# Shaping a minibinder against TonB

TonB is an energy transducer that powers nutrient uptake across the bacterial outer membrane. The target here comes from Flavobacteriaceae and may be one domain of the protein. Its site comprises an exposed β-strand, a neighboring helix, and nearby strands and loops.

Target sequence: VIDEVPVFPGCENESDEEAKKKCMSSGIANFVNSNFKVKEMREFAEVGMNRVIVQFKIDSTGQVVNAEARARSPELEAEAIRVVNALPKMEPGKQRGKEVGVMYSLPIVFQVGE

Starting minibinder, 67 residues: QKYFSFFRRIFSGDEKEIEEIEKELREFLEKIPLSKEEKEEIVKIAREVMKKYKGKPIHLQVKIFLQ

A model of the two together, with the target as the first chain:
């Protein structure tokens, strides 16, 4: 069990572990908001609900590695991989004081209207 | 233009944990302007992820873009 979540840049001074966790999740969410080109991805998607499931590891040095994605089109997969590979280096997660890798699953869901 | 995010840590991935996270996800989804069918699809996606990584701790973050 991971005792400490990775620390997203700018979250270093949060008061406790719960605050650091919320800051990390918001940091990653905001990064995806700004970088996933949802409007451009509409041409590779269907009307209605679309999904891209990207999985990656934040390794024991805080680097994102092993990004893989599953979607209905290769363009959606590639965009999700591009975005997570662009995430900034973080402080790694820790278990009992030792840096450990953290697996991350990030389903991205978006709606396309007609 | 509208963005929503749901984050949980998954420790064991056993059915009790999955049910607890699913309940939280459903509560989160109540405020999002999606159809009942669309919300159920999101829950199904989250359950598939949680079951795939049973026995391994993972971070699950569901990211939703509307419009």
């Amino acid at each position: 069990v991971i005792d400490e979540v990775p620390v997203f840049p700018g979250c270093e001074n949060e008061s406790d572990e719960e605050a650091k966790k919320k800051c990390m999740s918001s940091g990653i969410a905001n990064f995806v908001n700004s970088n996933f080109k949802v409007k451009e991805m509409r041409e590779f998607a269907e009307v209605g609900m679309n999904r891209v499931i990207v999985q990656f590891k934040i390794d024991s040095t805080g680097q994102v590695v092993n990004a893989e994605a599953r979607a209905r089109s290769p363009e959606l997969e590639a965009e999700a991989i591009r975005v997570v590979n662009a995430l900034p280096k973080m402080e790694p997660g820790k278990q009992r004081g030792k840096e450990v890798g953290v697996m991350y699953s990030l389903p991205i869901v978006f709606q396309v209207g007609e | 233009q509208k963005y929503f995010s749901f984050f949980r840590r998954i420790f064991s991935g056993d059915e009790k944990e999955i049910e607890e996270i699913e309940k939280e996800l459903r509560e989160f989804l109540e405020k999002i302007p999606l159809s009942k069918e669309e919300k159920e699809e999101i829950v199904k996606i989250a359950r598939e992820v949680m079951k795939k990584y049973k026995g391994k701790p993972i971070h699950l973050q569901v990211k939703i873009f509307l419009q």

All structures and binding effects described here are computed, not measured. Each round makes substitutions in the working design, the best binder so far, which changes only when a variant improves on it.

## The binder's first strand and second helix

Round 1 changes lysine 2 to asparagine in the first strand, where Lys2 makes no lasting contact with the target. From what the model says, this likely diminishes binding greatly. The variant has no reliable placement on the target, a result the contacts do not explain.

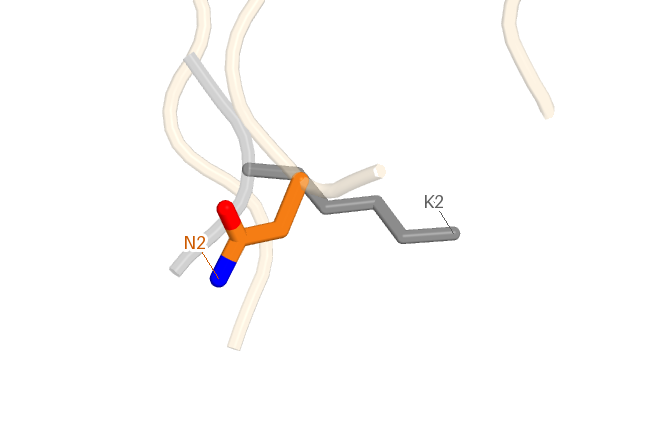
Lysine 2 to asparagine, with no target residue near enough to draw; close-ups show old side chains in gray, new ones in orange and target residues in blue. Each close-up shows one of several predicted models, with close polar atoms joined by dashes; the text goes by what most predictions agree on, which may be fewer bonds.

Round 2 changes glutamate 38 to leucine in the second helix. Glu38 rests against target Met49 and hydrogen-bonds to target Gln111. Taken on its own, the substitution appears strongly to disfavor predicted binding, and no dependable complex emerges. Leucine's hydrocarbon side chain cannot hydrogen-bond, which may be the cost.

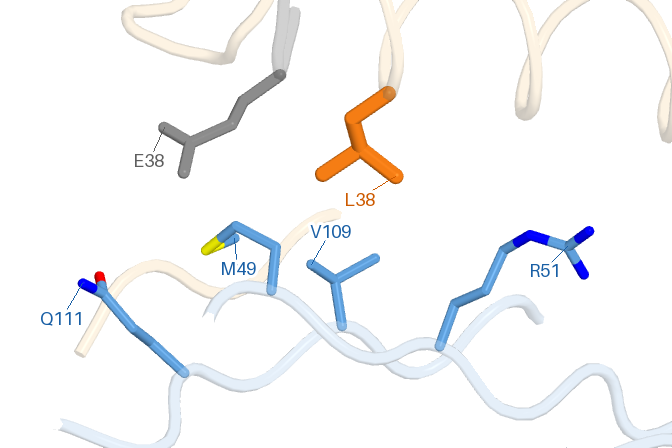
Glutamate 38 to leucine, with target Met49, Arg51, Val109 and Gln111.

## The paired strands

The binder's second strand pairs with the target's exposed strand. Round 3 changes histidine 59 to aspartate there, and glutamine 67 to glutamate just beyond it. His59 contacts target Val5, Met24, Val102 and Tyr104, while Gln67 grazes target Arg42. With both present, predicted binding appears greatly diminished, and the pose is uncertain. A carboxylate may suit His59's largely nonpolar surroundings poorly, though the effects cannot be separated.

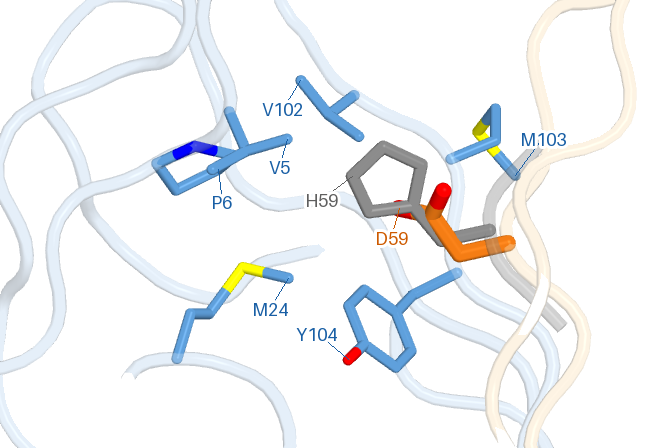
Histidine 59 to aspartate, overlaid on the earlier pose, near target Val5, Met24, Val102 and Tyr104.

Round 4 changes isoleucine 58 to leucine and isoleucine 64 to threonine. Ile58 lies against target Met103 and Ser105; Ile64 only brushes target Val109. The modeling suggests that the pair loosens binding sharply, leaving no trustworthy pose. Either substitution could disturb the strand, one by moving a side-chain branch and the other by adding polarity.

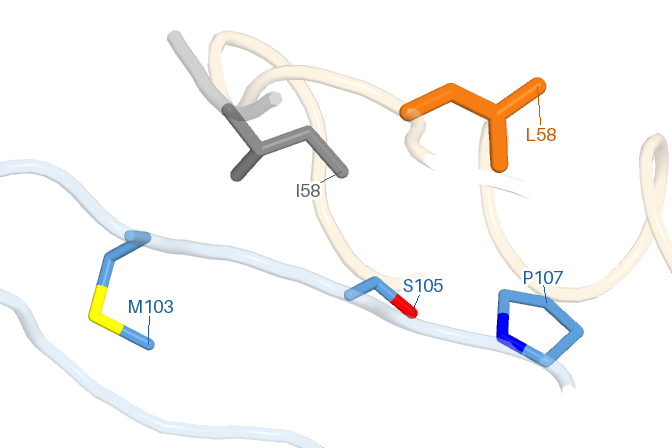
Isoleucine 58 to leucine, overlaid on the earlier pose, with target Met103, Ser105 and Pro107.

Round 5 changes lysine 63 to tryptophan. Lys63 touches target Ala29, Val32, Leu106 and Ile108 and hydrogen-bonds to target Asn33. In simulations, the variant is predicted to bind far less favorably than the working design. Trp63 preserves the strand pairing and hydrogen-bonds to the backbone of target Ala29, but loses Leu106 and the Asn33 bond. Despite contacts gained elsewhere, binder Phe65 also loses target Phe36, so the large ring may fit poorly between the target's helix and strand.

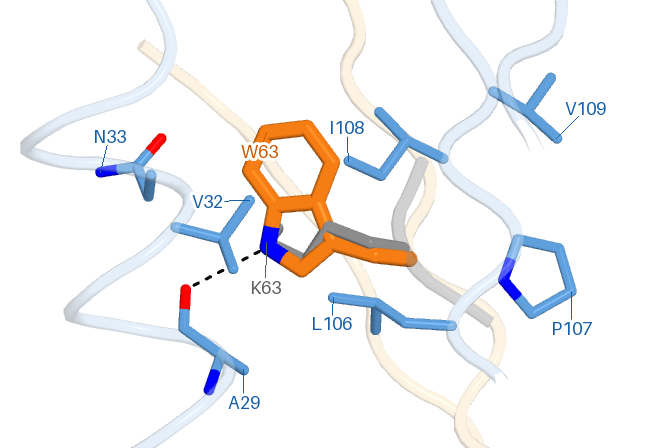
Lysine 63 to tryptophan, among target Ala29, Val32, Asn33, Leu106 and Ile108.

## The flanks of the strand pair

Round 6 changes arginine 9 to asparagine and isoleucine 45 to leucine. Arg9, in the first strand, hydrogen-bonds to the backbone of target Ile2 and touches target Val5 and the like-charged Lys21. Helical Ile45 sits against target Arg51, Ile53 and Pro107. With these applied, predicted binding is greatly reduced, and the model settles on no clear complex. Altered packing at position 45 is one possible cause, but it is not isolated.

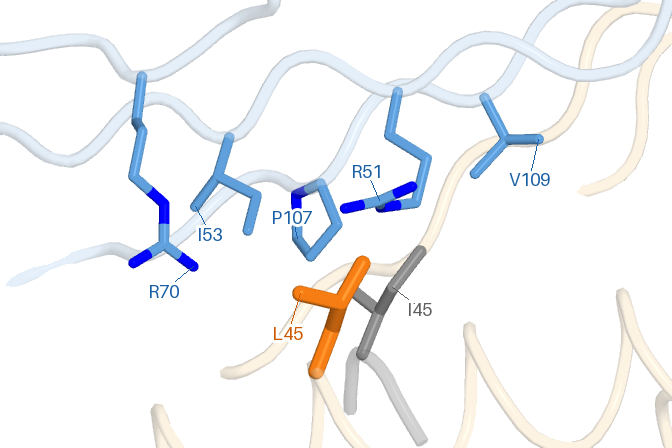
Isoleucine 45 to leucine, with target Arg51, Ile53, Pro107 and Val109.

Round 7 changes phenylalanine 7 to leucine and isoleucine 45 to valine. Phe7 covers target Lys21, Met24, Ser25 and Tyr104, and Ile45 has the contacts just described. According to the model, the pair likely weakens binding severely, with no reliable pose. Both side chains shrink, plausibly leaving nonpolar surface uncovered.

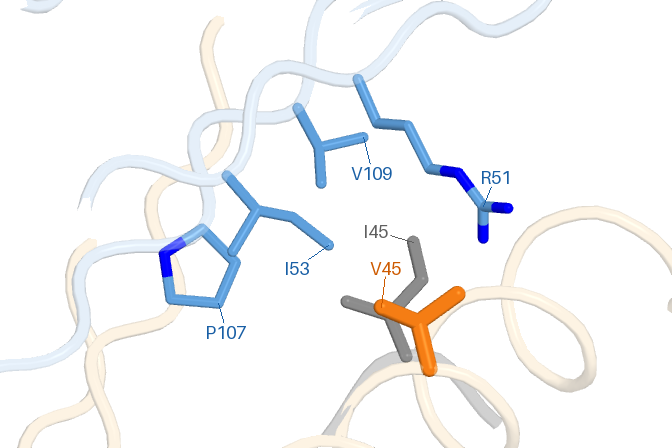
Isoleucine 45 to valine, overlaid on the earlier pose, near target Arg51, Ile53 and Pro107.

Round 8 changes glutamate 48 to tryptophan and tyrosine 53 to histidine in the second helix. Glu48 skims target Arg51 and Arg70; binder Tyr53 leans on target Gln55 and hydrogen-bonds to it. Taken together, the substitutions appear strongly to disfavor modeled binding. The pose is unresolved. Removing an acid near the arginines could matter, as could shortening the reach toward Gln55.

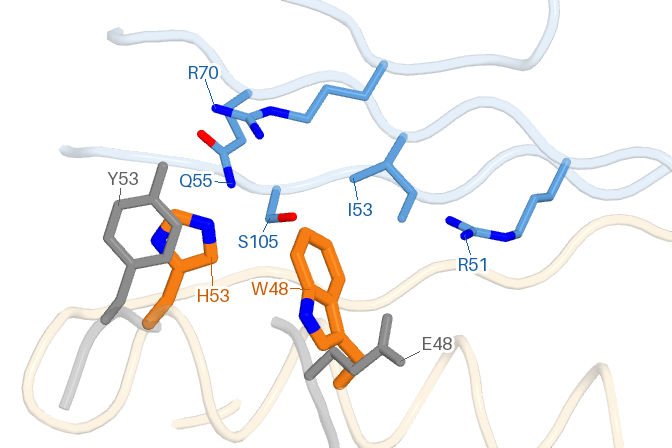
Tyrosine 53 to histidine and glutamate 48 to tryptophan, with target Arg51, Gln55 and Arg70.

Round 9 changes tyrosine 3 to methionine in the first strand, where Tyr3 rests on target Asn33. In the presence of methionine, predicted binding appears much diminished. Met3 touches both Asn33 and Ala29 of the target, but binder Phe65 loses its backbone bond to target Gln111. A flat ring may brace this region better than a flexible chain.

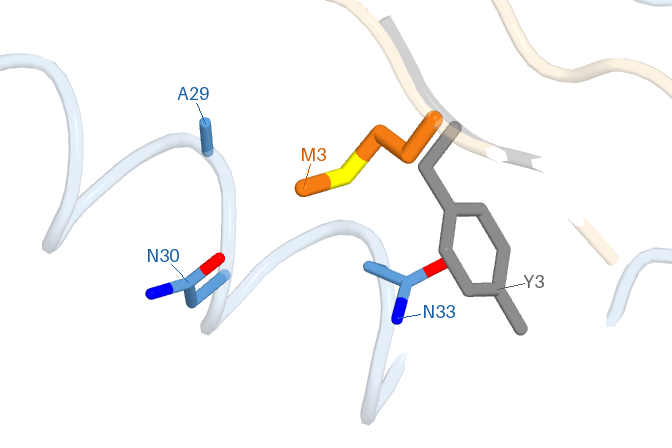
Tyrosine 3 to methionine, beside target Ala29, Asn30 and Asn33.

Round 10 changes phenylalanine 7 to aspartate and glutamine 61 to methionine. Phe7 lies on the target helix, while Gln61, in the second strand, touches target Leu106 and hydrogen-bonds to target Tyr104 and the Ser25 backbone. The modeling suggests that this pair loosens binding considerably, and it yields no credible pose. Losing aromatic packing or losing the amide's hydrogen bonds could each be responsible.

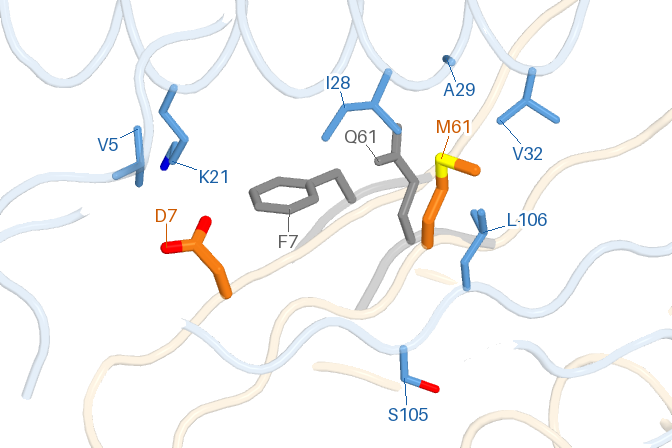
Glutamine 61 to methionine and phenylalanine 7 to aspartate, overlaid on the earlier pose, with target Lys21, Ile28, Ser105 and Leu106.

## Between the target's helix and strand

Round 11 changes lysine 2 to arginine and lysine 63 to valine. Lys2 has no persistent target partner, whereas Lys63 reaches across target Ala29, Val32, Leu106 and Ile108 and bonds to Asn33. In simulations, the variant is predicted to bind more favorably, and it becomes the working design. Arg2 remains clear of the target. Val63 keeps the backbone bonds to target Pro107 and Val109 and touches Ala29, which binder Tyr3 now also reaches. Valine favors β-strands and avoids burying a charge, which may help, although Arg2 could share the credit.

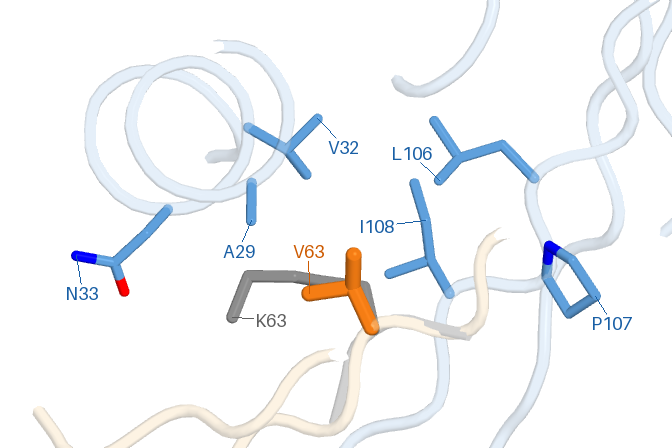
Lysine 63 to valine, with target Ala29, Val32, Asn33, Leu106 and Ile108.

Round 12 changes phenylalanine 65 to isoleucine in the second strand. Phe65 contacts target Val32, Asn33, Phe36, Val38, Ile108 and Phe110. With isoleucine in place, predicted binding is enhanced, and this substitution joins the working design. Of those partners, Ile65 keeps only Val38 and Phe110, but its backbone bonds to target Gln111 as well as Val109, and binder Leu66 settles against Gln111. A compact, β-branched residue may let the strand lie better despite covering less surface.

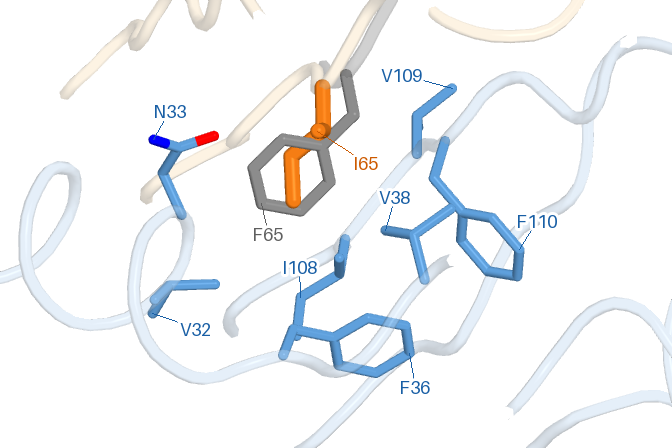
Phenylalanine 65 to isoleucine, among target Val32, Phe36, Val38, Ile108 and Phe110.

Round 13 changes valine 62 to isoleucine and glutamine 67 to asparagine. Val62 touches target Pro107, and Gln67 brushes target Arg42 and Gln111 through Gly113. From what the model says, the pair likely has little effect on binding. Ile62 still meets Pro107 and Asn67 stays peripheral, consistent with conservative changes.

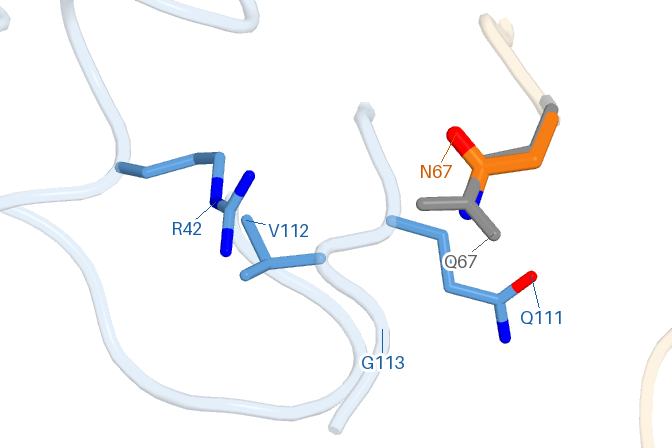
Glutamine 67 to asparagine, near target Arg42, Gln111, Val112 and Gly113.

Round 14 changes histidine 59 to aspartate and isoleucine 65 back to phenylalanine. His59 now touches target Val5, Val102 and Tyr104, hydrogen-bonding to the last; Ile65 meets target Val38 and Phe110. Taken together, these appear to disfavor predicted binding. Asp59 keeps its backbone pairing but otherwise only rests on Tyr104. Phe65 regains its broad contacts, while binder Gln1 loses a bond to target Asn33 and Leu66 leaves Gln111. Round 12 suggests that phenylalanine contributes, and aspartate may too.

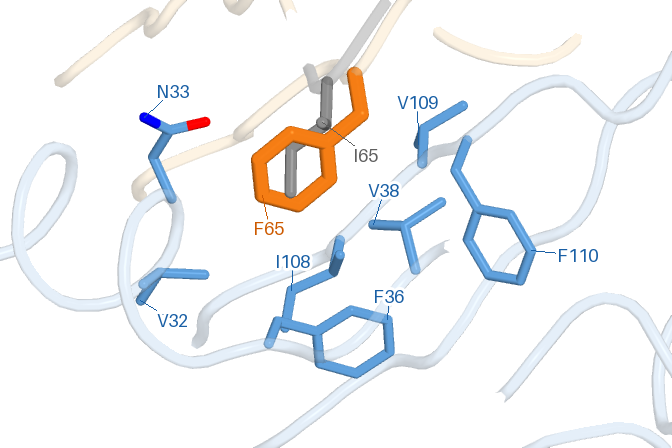
Isoleucine 65 to phenylalanine, with target Val32, Phe36, Val38, Ile108 and Phe110.

## The edges of the interface

Round 15 changes arginine 9 to histidine and glutamate 38 to aspartate. Arg9 bonds to the backbone of target Ile2, and Glu38 engages target Met49 and Gln111. With both substitutions present, predicted binding appears essentially unaffected. His9 makes no lasting target contact and binder His59 loses target Val5, so these contacts seem dispensable. Asp38 retains both partners, including the hydrogen bond that leucine could not supply.

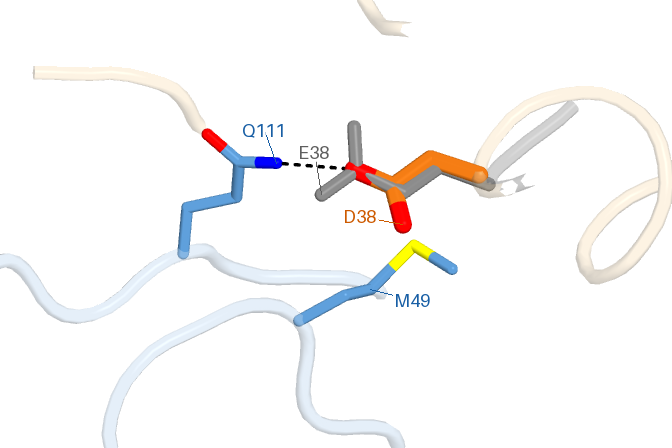
Glutamate 38 to aspartate, with target Met49 and Gln111.

Round 16 changes histidine 59 to leucine and valine 63 to isoleucine. His59 sits among target Val5, Val102 and Tyr104; Val63 in the working design touches target Ala29, Val32 and Leu106. The modeled complex suggests that the pair scarcely changes binding. Ile63 matches valine's contacts, and Leu59 keeps Val102 and Tyr104 without the side-chain hydrogen bond. Packing may therefore matter more than that bond.

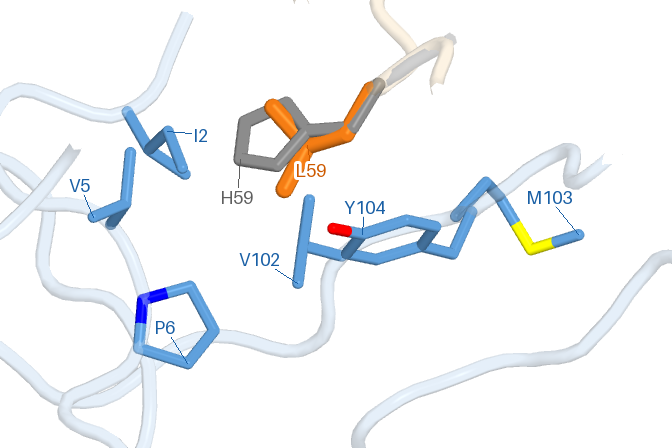
Histidine 59 to leucine, near target Val5, Val102, Met103 and Tyr104.

Round 17 changes glutamine 67 to leucine, replacing a residue that only grazes target Arg42 and Gln111 through Gly113. In simulations, the variant is predicted to bind about as favorably as the working design. Leu67 reaches target Val38 while binder Ile65 loses target Phe110, perhaps an even exchange.

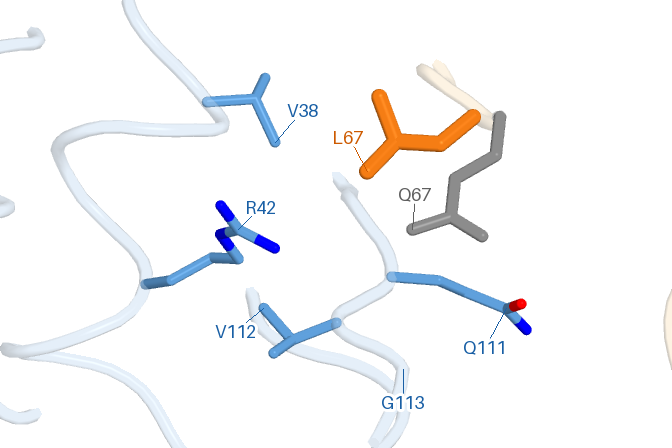
Glutamine 67 to leucine, with target Val38, Arg42 and Gln111.

Round 18 changes isoleucine 64 to methionine and isoleucine 65 to tyrosine. Ile64 skims target Val109, and Ile65 contacts target Val38 and Phe110. With both applied, predicted binding is reduced. Met64 remains marginal. Tyr65 hydrogen-bonds to the backbones of target Ala29 and Asn33 but leaves Val38; binder Gln1 loses its bonds to Asn33, and binder Phe11 loses target Val1. An aromatic ring again seems less suitable here, though methionine may contribute.

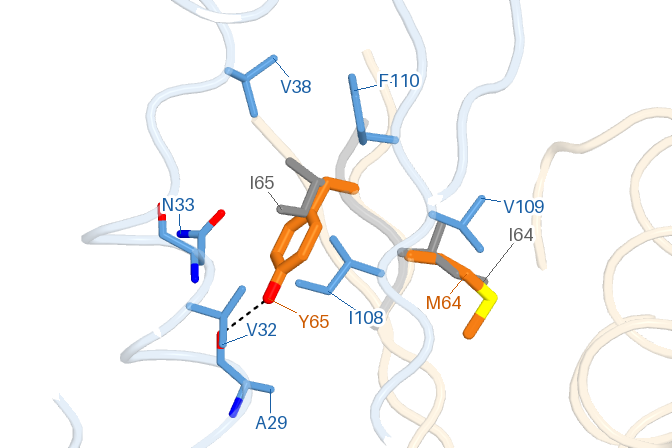
Isoleucine 65 to tyrosine and isoleucine 64 to methionine, with target Ala29, Asn33, Val38, Val109 and Phe110.

## What the target asks of a binder

The best design is that of round 12, carrying Arg2, Val63 and Ile65. Its interface is confidently modeled, and its predicted binding is far better than that of the starting design.

Final sequence: QRYFSFFRRIFSGDEKEIEEIEKELREFLEKIPLSKEEKEEIVKIAREVMKKYKGKPIHLQVVIILQ

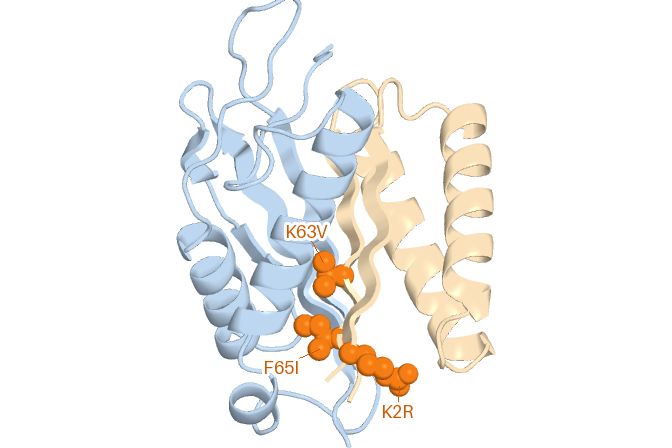
The whole final complex, with the target pale blue, the binder pale orange and side chains that differ from the start as orange spheres.

The predictions favor a binder strand whose residues 59, 61, 63 and 65 pair with the target backbone from Met103 to Gln111. Compact, β-branched nonpolar side chains suit the space beside the target helix: valine or isoleucine at 63, and isoleucine at 65. Aromatic rings at these positions fare worse, even when they touch more of the target. Position 59 accepts histidine or leucine against target Val102 and Tyr104, whereas both variants with aspartate lose ground.

On the flanks, the predictions favor tyrosine at binder position 3, against the target helix, and an acid at 38 that hydrogen-bonds to target Gln111. Binder Phe7, Ile45, Tyr53, Ile58 and Gln61 are worth retaining, although each was replaced only alongside another substitution. Position 2 seems to prefer a positive charge, for reasons the contacts leave open, while positions 9, 62 and 67 allow some variation. The substitutions most clearly to avoid are asparagine at 2, methionine at 3, leucine at 38 and tryptophan at 63.